Interviewer: An arginine stands on a loop of this site, just ahead of a valine and an aspartate. It belongs to the bacterial folate-pathway enzyme 2-amino-4-hydroxy-6-hydroxymethyldihydropteridine pyrophosphokinase, our target: MTDKIYILLGSNLGNRKQNLETAIFKLQQRVDICINRVSSVYETEPIDLQDNGNSFLNQVIEISFDGFPENLLTTLEIIEFEMGRKNKGNYQSRIIDLDILFFNDRIVNSKTLKIPHKEILNRPFAMIPLLELESDLVHPEEKILVSHFLNKKNRNNVKLYN

The starting design is a 94-residue minibinder: MKLELKEEIETDDSVIEIFEGKFEDENGEKFVQVIFRIYDIDEDDVDPDEPLSLLSVIIVQNGKVITKDYGYEGEYFPRDEMEKEMLKRAKELI

Here is the predicted structure of the unmutated complex.
């Protein structure tokens, strides 16, 4: 049985598509991670008063990983650090966001980690690429299809990126 | 087996340390990576439901993983003692 662990990748700085590709490459270099599926890339236009002009590119991957969710989180943070580090300490630029959306059917509620992702059901930019990979995904806490939540959201600002 | 510290990352609430090494036994040469994370938690704020540290030990031979992660400790140790204990536990998996 292949794990169903979903990671959201996001970038809104620099060469956004290359940042997604670099993050995937770094994940692929981990011997304890297997990437099973990769979604299309989507672009999300800013829609609120605090828009800064840079749109996000988002992508979801499905992976297998045998460790605890907290170990995976640490691995993702290491990759974010490697990609964003200019100088050690507080002088660090982050060009990639890596978030755990789901970790199989696990529910985790700690200070450092919320699984499923706290905002997943409010974020079309995450649900759209996720449901491309797993259209019948059931939220383990809500016990309702993720697609039911997406159907109730305005998704006009999320477009396939080419 | 000798583990070398390859990287140390300070986060807002923890230190992450990455060790690597090679060793050989009767089955041939293996590569080992140890990742552990030590959270900055005051002794008085210890919560048994929250991790104090995390350990990941990966042993690879011929491109295949032959061991894996295990979790965290609920005991408080001074940071220097915690590092020694985590490395000791990583070596016991081999």
């Amino acid at each position: 049985m292949t794990d169903k662990i979903y990671i959201l990748l996001g970038s809104n700085l620099g060469n956004r598509k290359q940042n997604l590709e670099t993050a995937i490459f770094k994940l692929q270099q981990r011997v304890d991670i297997c990437i099973n599926r990769v979604s299309s890339v989507y672009e999300t236009e800013p829609i609120d008063l605090q828009d800064n002009g840079n749109s996000f590119l988002n992508q979801v991957i499905e992976i297998s990983f045998d460790g605890f969710p907290e170990n995976l989180l640490t691995t993702l943070e290491i990759i974010e650090f490697e990609m964003g580090r200019k100088n050690k300490g507080n002088y660090q630029s982050r060009i990639i966001d890596l978030d755990i959306l789901f970790f199989n059917d696990r529910i985790v509620n700690s200070k450092t980690l919320k699984i499923p992702h706290k905002e997943i059901l409010n974020r079309p930019f995450a649900m759209i690429p996720l449901l491309e990979l797993e259209s019948d995904l059931v939220h383990p806490e809500e016990k309702i299809l993720v697609s039911h939540f997406l159907n109730k959201k305005n998704r006009n600002n999320v477009k396939l990126y080419n | 087996m000798k583990l070398e510290l390859k990287e140390e990352i300070e986060t807002d609430d923890s230190v992450i340390e990455i060790f690597e090494g090679k060793f050989e036994d009767e089955n041939g040469e293996k590569f080992v990576q140890v990742i552990f994370r030590i959270y900055d938690i005051d002794e008085d704020d210890v919560d048994p439901d929250e991790p104090l540290s995390l350990l990941s030990v990966i042993i690879v031979q011929n491109g295949k993983v032959i061991t894996k992660d295990y979790g965290y400790e609920g005991e408080y140790f001074p940071r220097d003692e915690m590092e020694k204990e985590m490395l000791k536990r990583a070596k016991e998996l081999i």

How do they meet?

Designer: Everything here, structures and binding effects alike, is a model's prediction, with no assay behind it. That arginine is the target's R30. The binder lays its strands across the R30 loop and a target helix bearing T74, E77, I78 and F81, while a binder loop reaches the target's K111. Each variant is compared with the parent sequence, the best design up to that point.

Interviewer: Take Q33E, on the binder's third strand.

Designer: The modelled interface improves. Q33 hydrogen-bonds to the target's R30, and E33 turns that into a salt bridge. Glutamate keeps the reach of glutamine and adds a complementary charge, which probably explains the gain. The binder's Y39 also picks up the target's T112. This becomes the parent sequence.

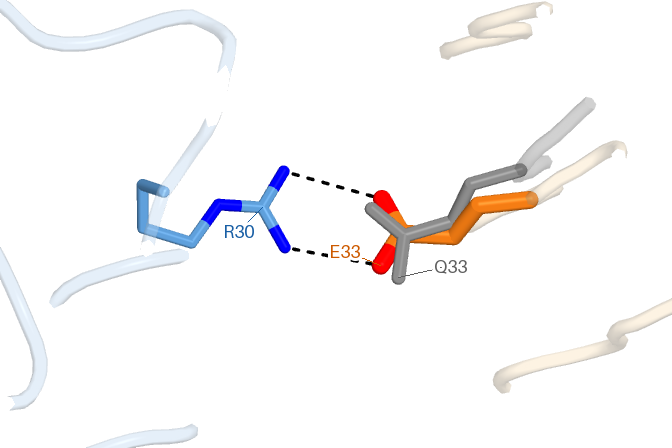
Q33E beside the target's R30, with the old side chain gray, the new one orange and target residues blue. Each close-up shows one of several predicted models, with close polar atoms joined by dashes; the text follows the consensus of the predictions, so the two can differ.

Interviewer: What about T11Y, on the first strand?

Designer: It scores level with the parent sequence. T11 only grazes the target's E77, whereas tyrosine reaches that residue's backbone with a hydrogen bond. The extra bond brings no clear benefit, and threonine stays.

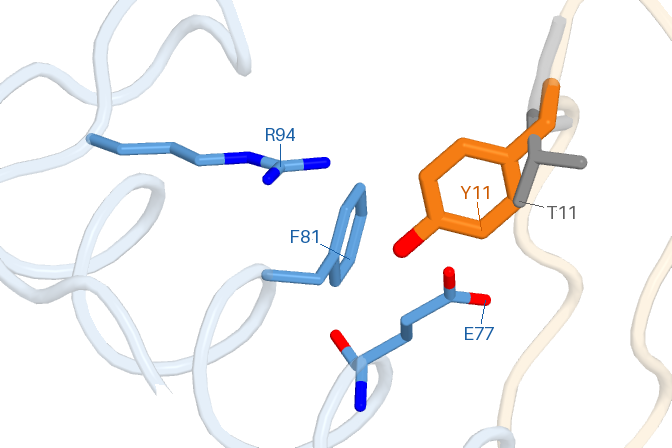
T11Y with the target's E77, F81 and R94.

Interviewer: And D45E, in a binder loop?

Designer: The calculation is indifferent. A backbone hydrogen bond to the target's K111 gives way to a salt bridge with the same lysine. One polar contact may simply be worth the other, and the swap is not kept.

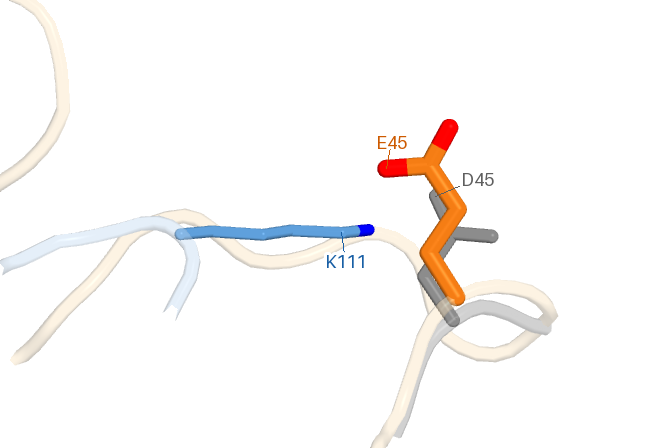
D45E near the target's K111.

Interviewer: Suppose E33I is combined with E75D.

Designer: That variant scores far below the parent sequence, and the model cannot place it reliably. Isoleucine cannot make the salt bridge to the target's R30, while the binder's E75, in a loop, has no lasting contact to lose. That casts suspicion on position 33, though this pair alone cannot settle it.

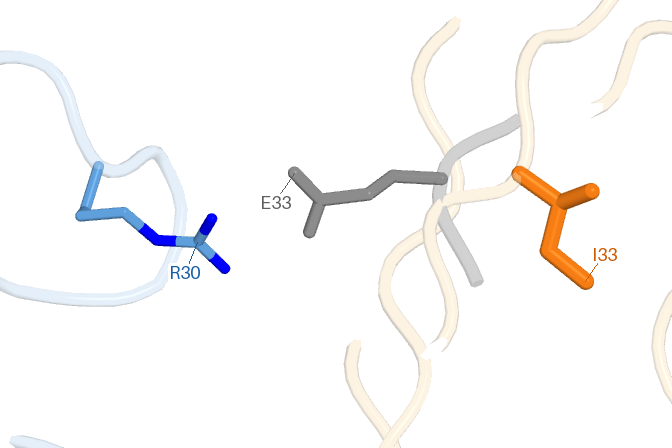
E33I near the target's R30, with the variant laid onto the earlier pose.

Interviewer: How do I35P and K68H fare together?

Designer: They are strongly disfavored, with no dependable binding arrangement. In the parent sequence, I35 on the third strand rests against the target's I78, and K68 on the fifth pairs with the target's D66. Proline tends to disrupt strands, and histidine is shorter than lysine and mostly uncharged, so either could be responsible.

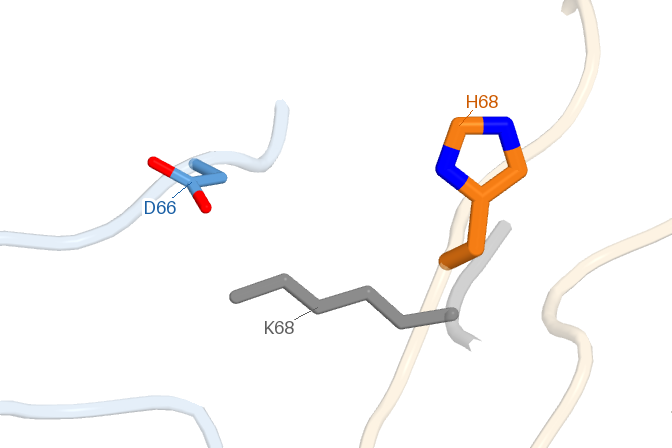
K68H near the target's D66, with the variant laid onto the earlier pose.

Interviewer: What does E50V do in the binder's loop?

Designer: The modelled interface holds steady. Valine lies against the target's S110 just as glutamate does, which suggests this contact needs no charge. E50 remains.

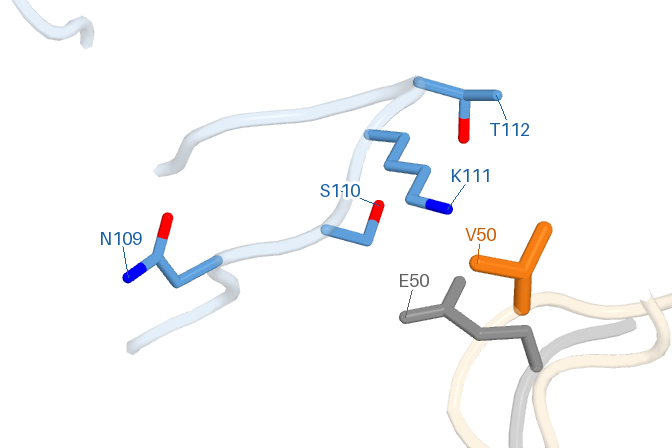
E50V beside the target's N109, S110, K111 and T112.

Interviewer: Consider I16V with V60F.

Designer: The pair scores about the same as the parent sequence. On the second strand, the smaller V16 still covers the target's T74 and I78. On the fourth, F60 sits against the target's V31, which V60 only brushes. Both changes may be minor, or they may cancel. Neither is carried forward.

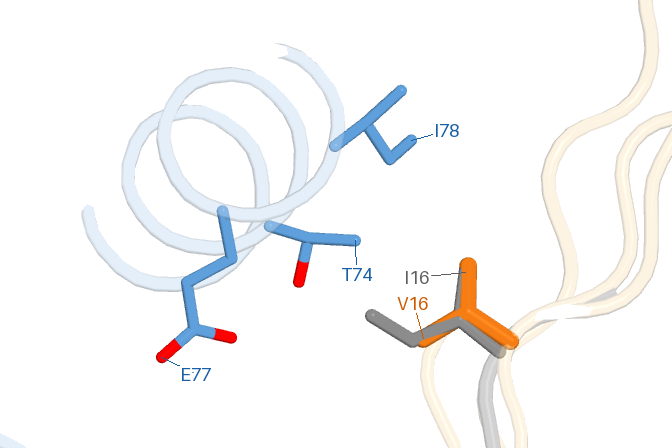
I16V facing the target's T74, E77 and I78.

Interviewer: And E33I by itself?

Designer: It is heavily disfavored, and the model finds no convincing placement. So this swap does the damage without any help from E75D. The likely reason is that a hydrocarbon side chain offers the target's R30 neither glutamate's charge nor the hydrogen bond that glutamine supplies.

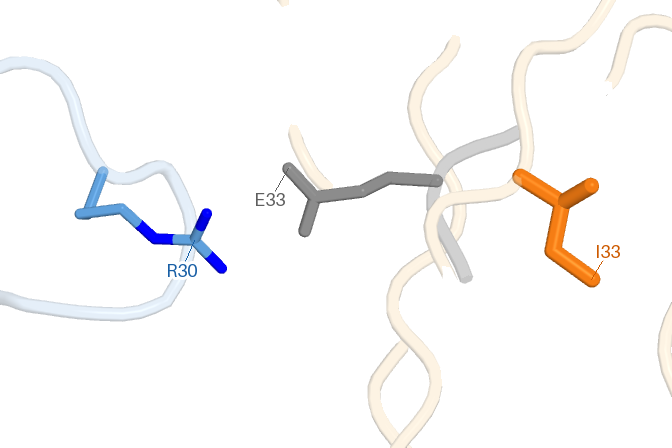
E33I alone near the target's R30, with the variant laid onto the earlier pose.

Interviewer: What happens with V60Q and E73Y?

Designer: The variant scores above the parent sequence and replaces it. The swapped residues' own contacts don't explain why: Q60 skims the target's V31 as valine does, and position 73, on the fifth strand, has no consistent partner before or after. Elsewhere, the binder's Y72 gains contact with the target's E70, and its K68 loses some packing against the target's D66. The effect may be indirect, and the credit belongs to the pair.

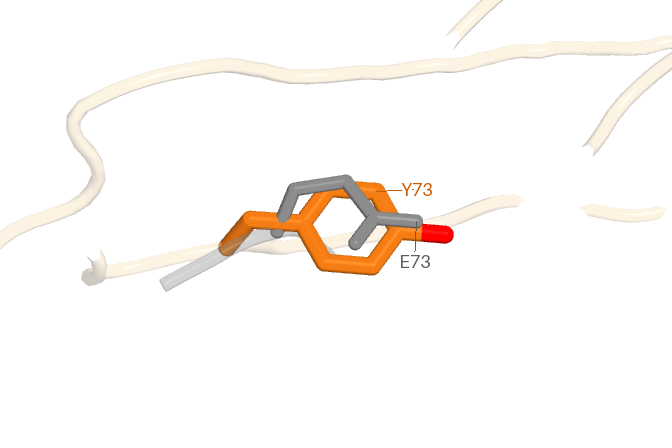
E73Y, with no target residue close enough to be drawn.

Interviewer: Back on the first strand, what about E7Y?

Designer: There is no real change in the calculation. E7 leans on the target's F81 and forms a salt bridge with its R85, while tyrosine lies against the target's E82 instead. That bridge appears replaceable, but E7 stays.

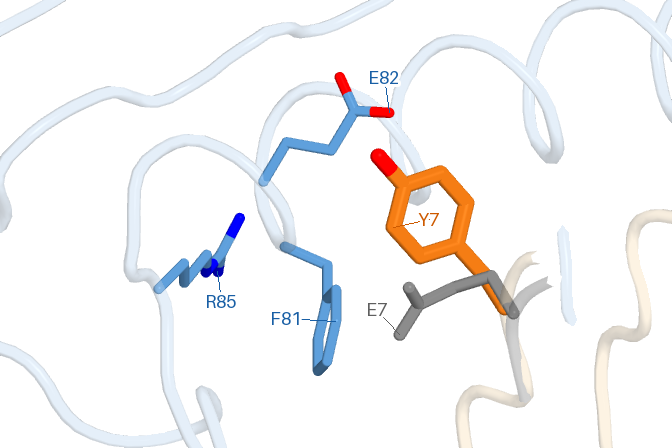
E7Y among the target's F81, E82 and R85.

Interviewer: And I9A, on the same strand?

Designer: The modelled interface deteriorates sharply. I9 spans the target's I78 and F81, whereas alanine retains only F81. A methyl group presumably leaves this hydrophobic stretch of helix poorly covered. The binder's E7 also ends up near the like-charged E82 of the target, which may add to the cost.

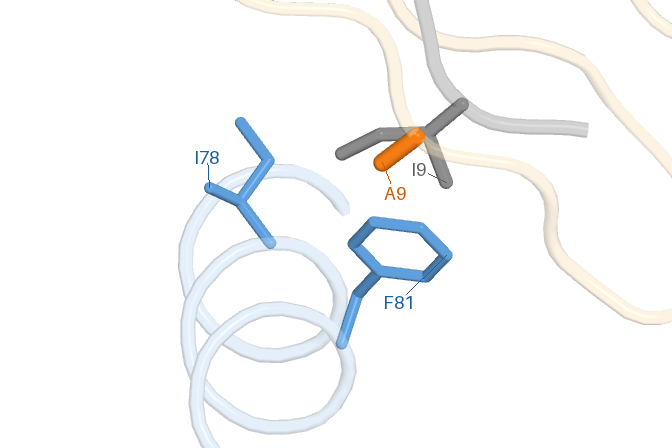
I9A facing the target's I78 and F81.

Interviewer: Take Y70H with Y72R, both on the fifth strand.

Designer: Together they fall far below the parent sequence. The binder's Y70 hydrogen-bonds to the target's D32 and nestles among its F65, G67, F68 and N71, while Y72 meets the target's F68 and E70. Neither replacement holds a contact, the binder shifts, and its E7 loses the bridge to the target's R85. The broad tyrosine rings seem to help seat the binder, though their shares cannot be separated.

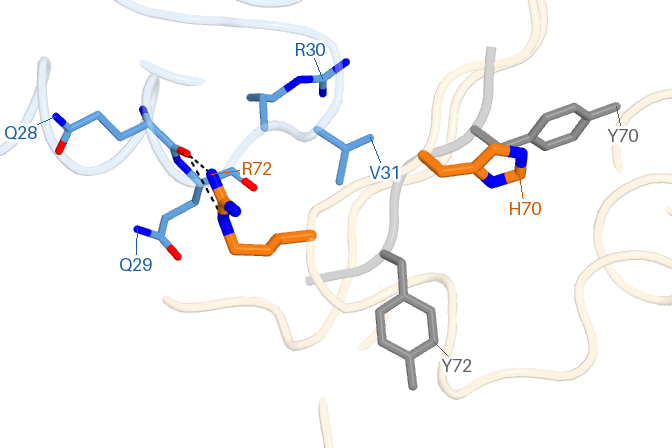
Y70H and Y72R, with the old binder laid onto the new pose and the target's Q28, Q29, R30 and V31 drawn.

Interviewer: How about E33D with Y70Q?

Designer: The calculation disfavors it by a wide margin. Aspartate keeps the charge but is one carbon shorter, and the bridge to the target's R30 disappears. Q70 preserves the hydrogen bond to the target's D32 but gives up all the ring's packing. Keeping a charge and a hydrogen bond is apparently not enough, although either swap might dominate.

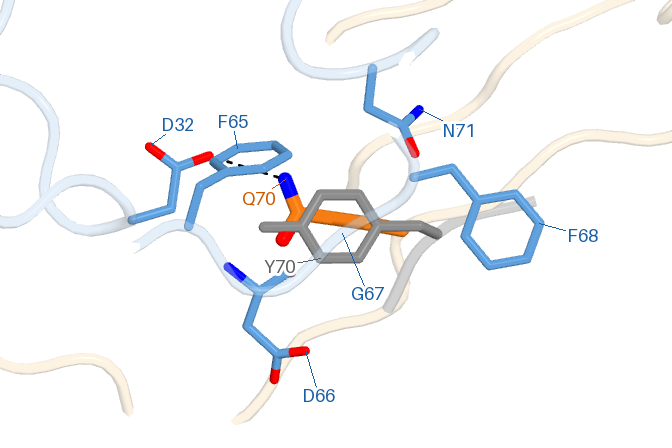
Y70Q with the target's D32, F65, D66, G67, F68 and N71.

Interviewer: What comes of E7R and I18L?

Designer: They score on a par with the parent sequence. Reversing the charge at position 7 exchanges a salt bridge with the target's R85 for one with its E82, so this end of the helix offers a partner for either sign. L18, on the second strand, loses isoleucine's contact with the target's I78 at no evident net cost. Neither swap is adopted.

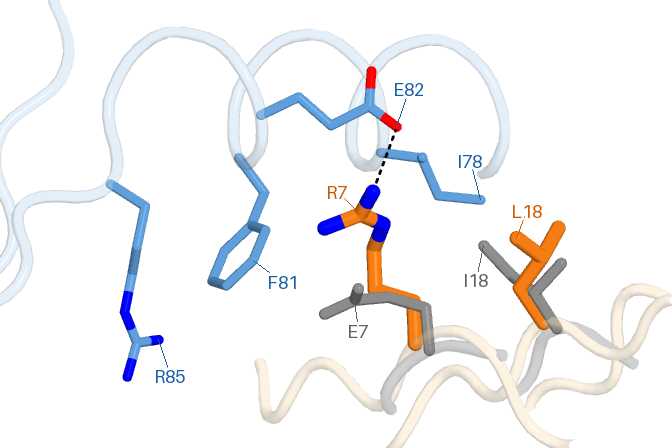
E7R and I18L with the target's I78, F81, E82 and R85.

Interviewer: And E33I in the parent sequence that now carries Q60 and Y73?

Designer: It again scores far below, with no trustworthy pose. Whatever those residues contribute, it does not make up for removing the partner of the target's R30.

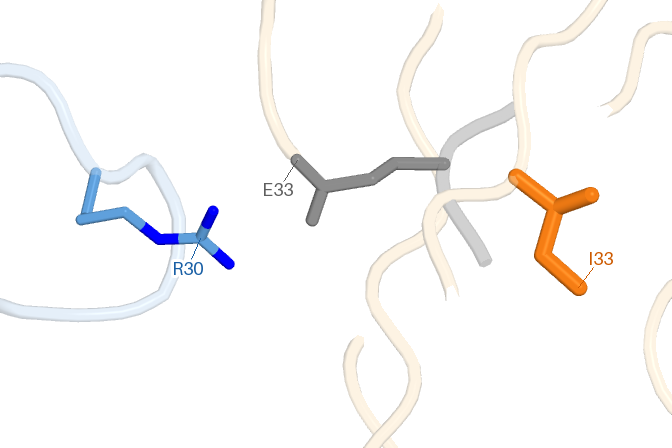
E33I in this background near the target's R30, with the variant laid onto the earlier pose.

Interviewer: Consider E7S with K68Q.

Designer: The modelled interface deteriorates badly. S7 lets go of the target's F81 and R85. Q68 trades the salt bridge with the target's D66 for a hydrogen bond to its backbone, and touches the target's G67 and N71. The binder shifts, gaining some contacts but losing the bridge from its E33 to R30 and the hydrogen bond from its R37 to T74. Position 7 tolerates other swaps, which points toward K68, but those use large side chains, so serine is not cleared.

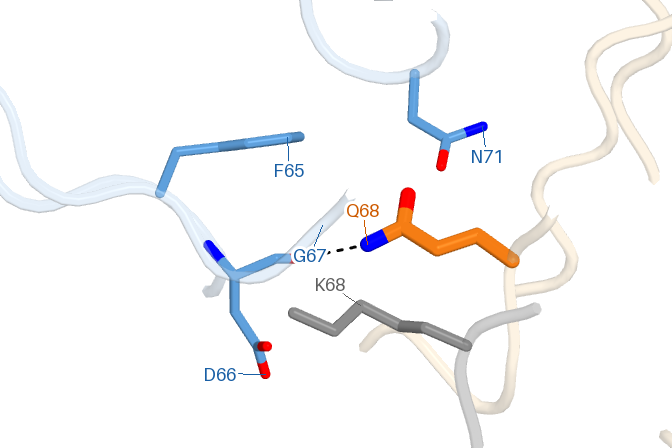
K68Q with the target's F65, D66, G67 and N71, and the old binder laid onto the new pose.

Interviewer: What about I58E and Q60T, on the fourth strand?

Designer: This variant lands far below the parent sequence. I58 lies across the target's V31 and D32. Glutamate still touches V31 but brings a negative charge close to D32, while position 60 remains marginal as threonine. Repulsion is the plausible cause, though I58E is not isolated.

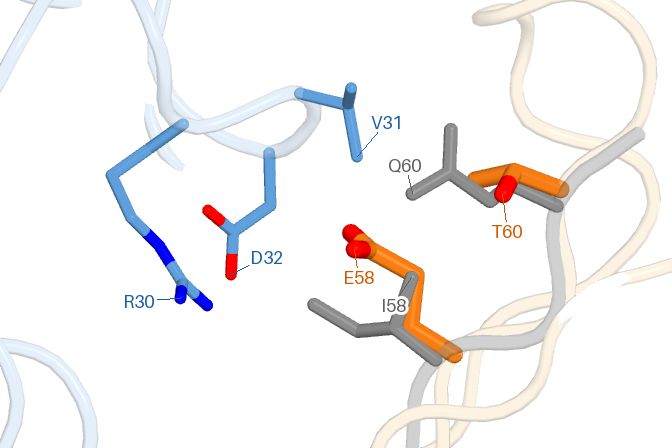
I58E and Q60T with the target's R30, V31 and D32.

Interviewer: And E33K with E50F?

Designer: The pair is strongly disfavored. K33 puts a positive charge next to the target's R30, replacing attraction with repulsion. F50 rests on the target's K111 and T112 but loses S110 and the hydrogen bond to the K111 backbone. Given the other results at position 33, lysine is the likelier cause, although phenylalanine may contribute.

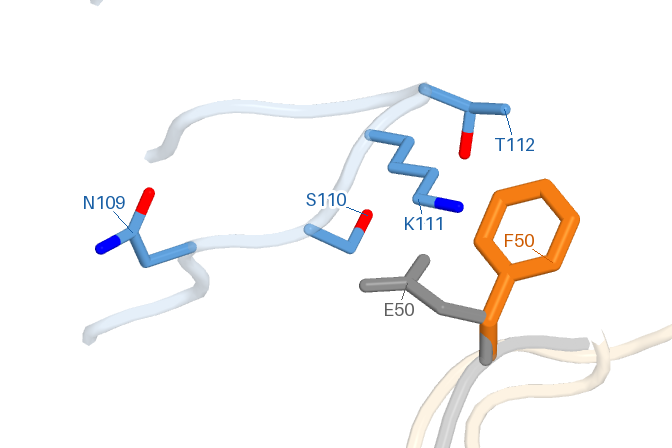
E50F beside the target's N109, S110, K111 and T112.

Interviewer: Which design comes out best overall?

Designer: The one carrying Q33E, V60Q and E73Y, which scores far above the start and has a confidently predicted interface: MKLELKEEIETDDSVIEIFEGKFEDENGEKFVEVIFRIYDIDEDDVDPDEPLSLLSVIIQQNGKVITKDYGYYGEYFPRDEMEKEMLKRAKELI

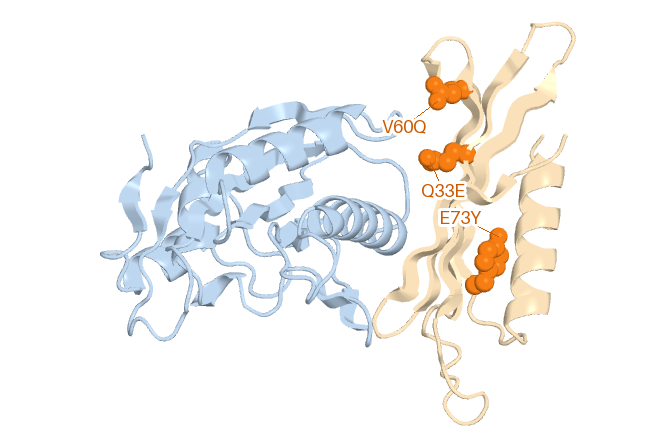
The final complex, with the target pale blue, the binder pale orange and side chains that differ from the start as orange spheres.

Interviewer: What does this target want from a binder?

Designer: The predictions most clearly favor glutamate at binder position 33, reaching the target's R30, and a substantial hydrophobic side chain at position 9, covering the target's I78 and F81. On evidence from paired swaps, they also favor tyrosines at binder positions 70 and 72 around the target's F68, lysine at 68 opposite its D66, and isoleucines at 35 and 58 against its I78 and V31. The binder's R37 pairs with the target's T74 and E77, though no variant probes it. Q60 and Y73 are favored together, for unclear reasons, and binder positions 7, 11, 45 and 50 allow some variety.

The calculations argue against putting isoleucine opposite the target's R30 or trimming the binder's I9 to alanine. With less certainty, they warn against a shortened or positive side chain at binder position 33, an acid beside the target's D32, proline in the third strand, and giving up the tyrosine rings.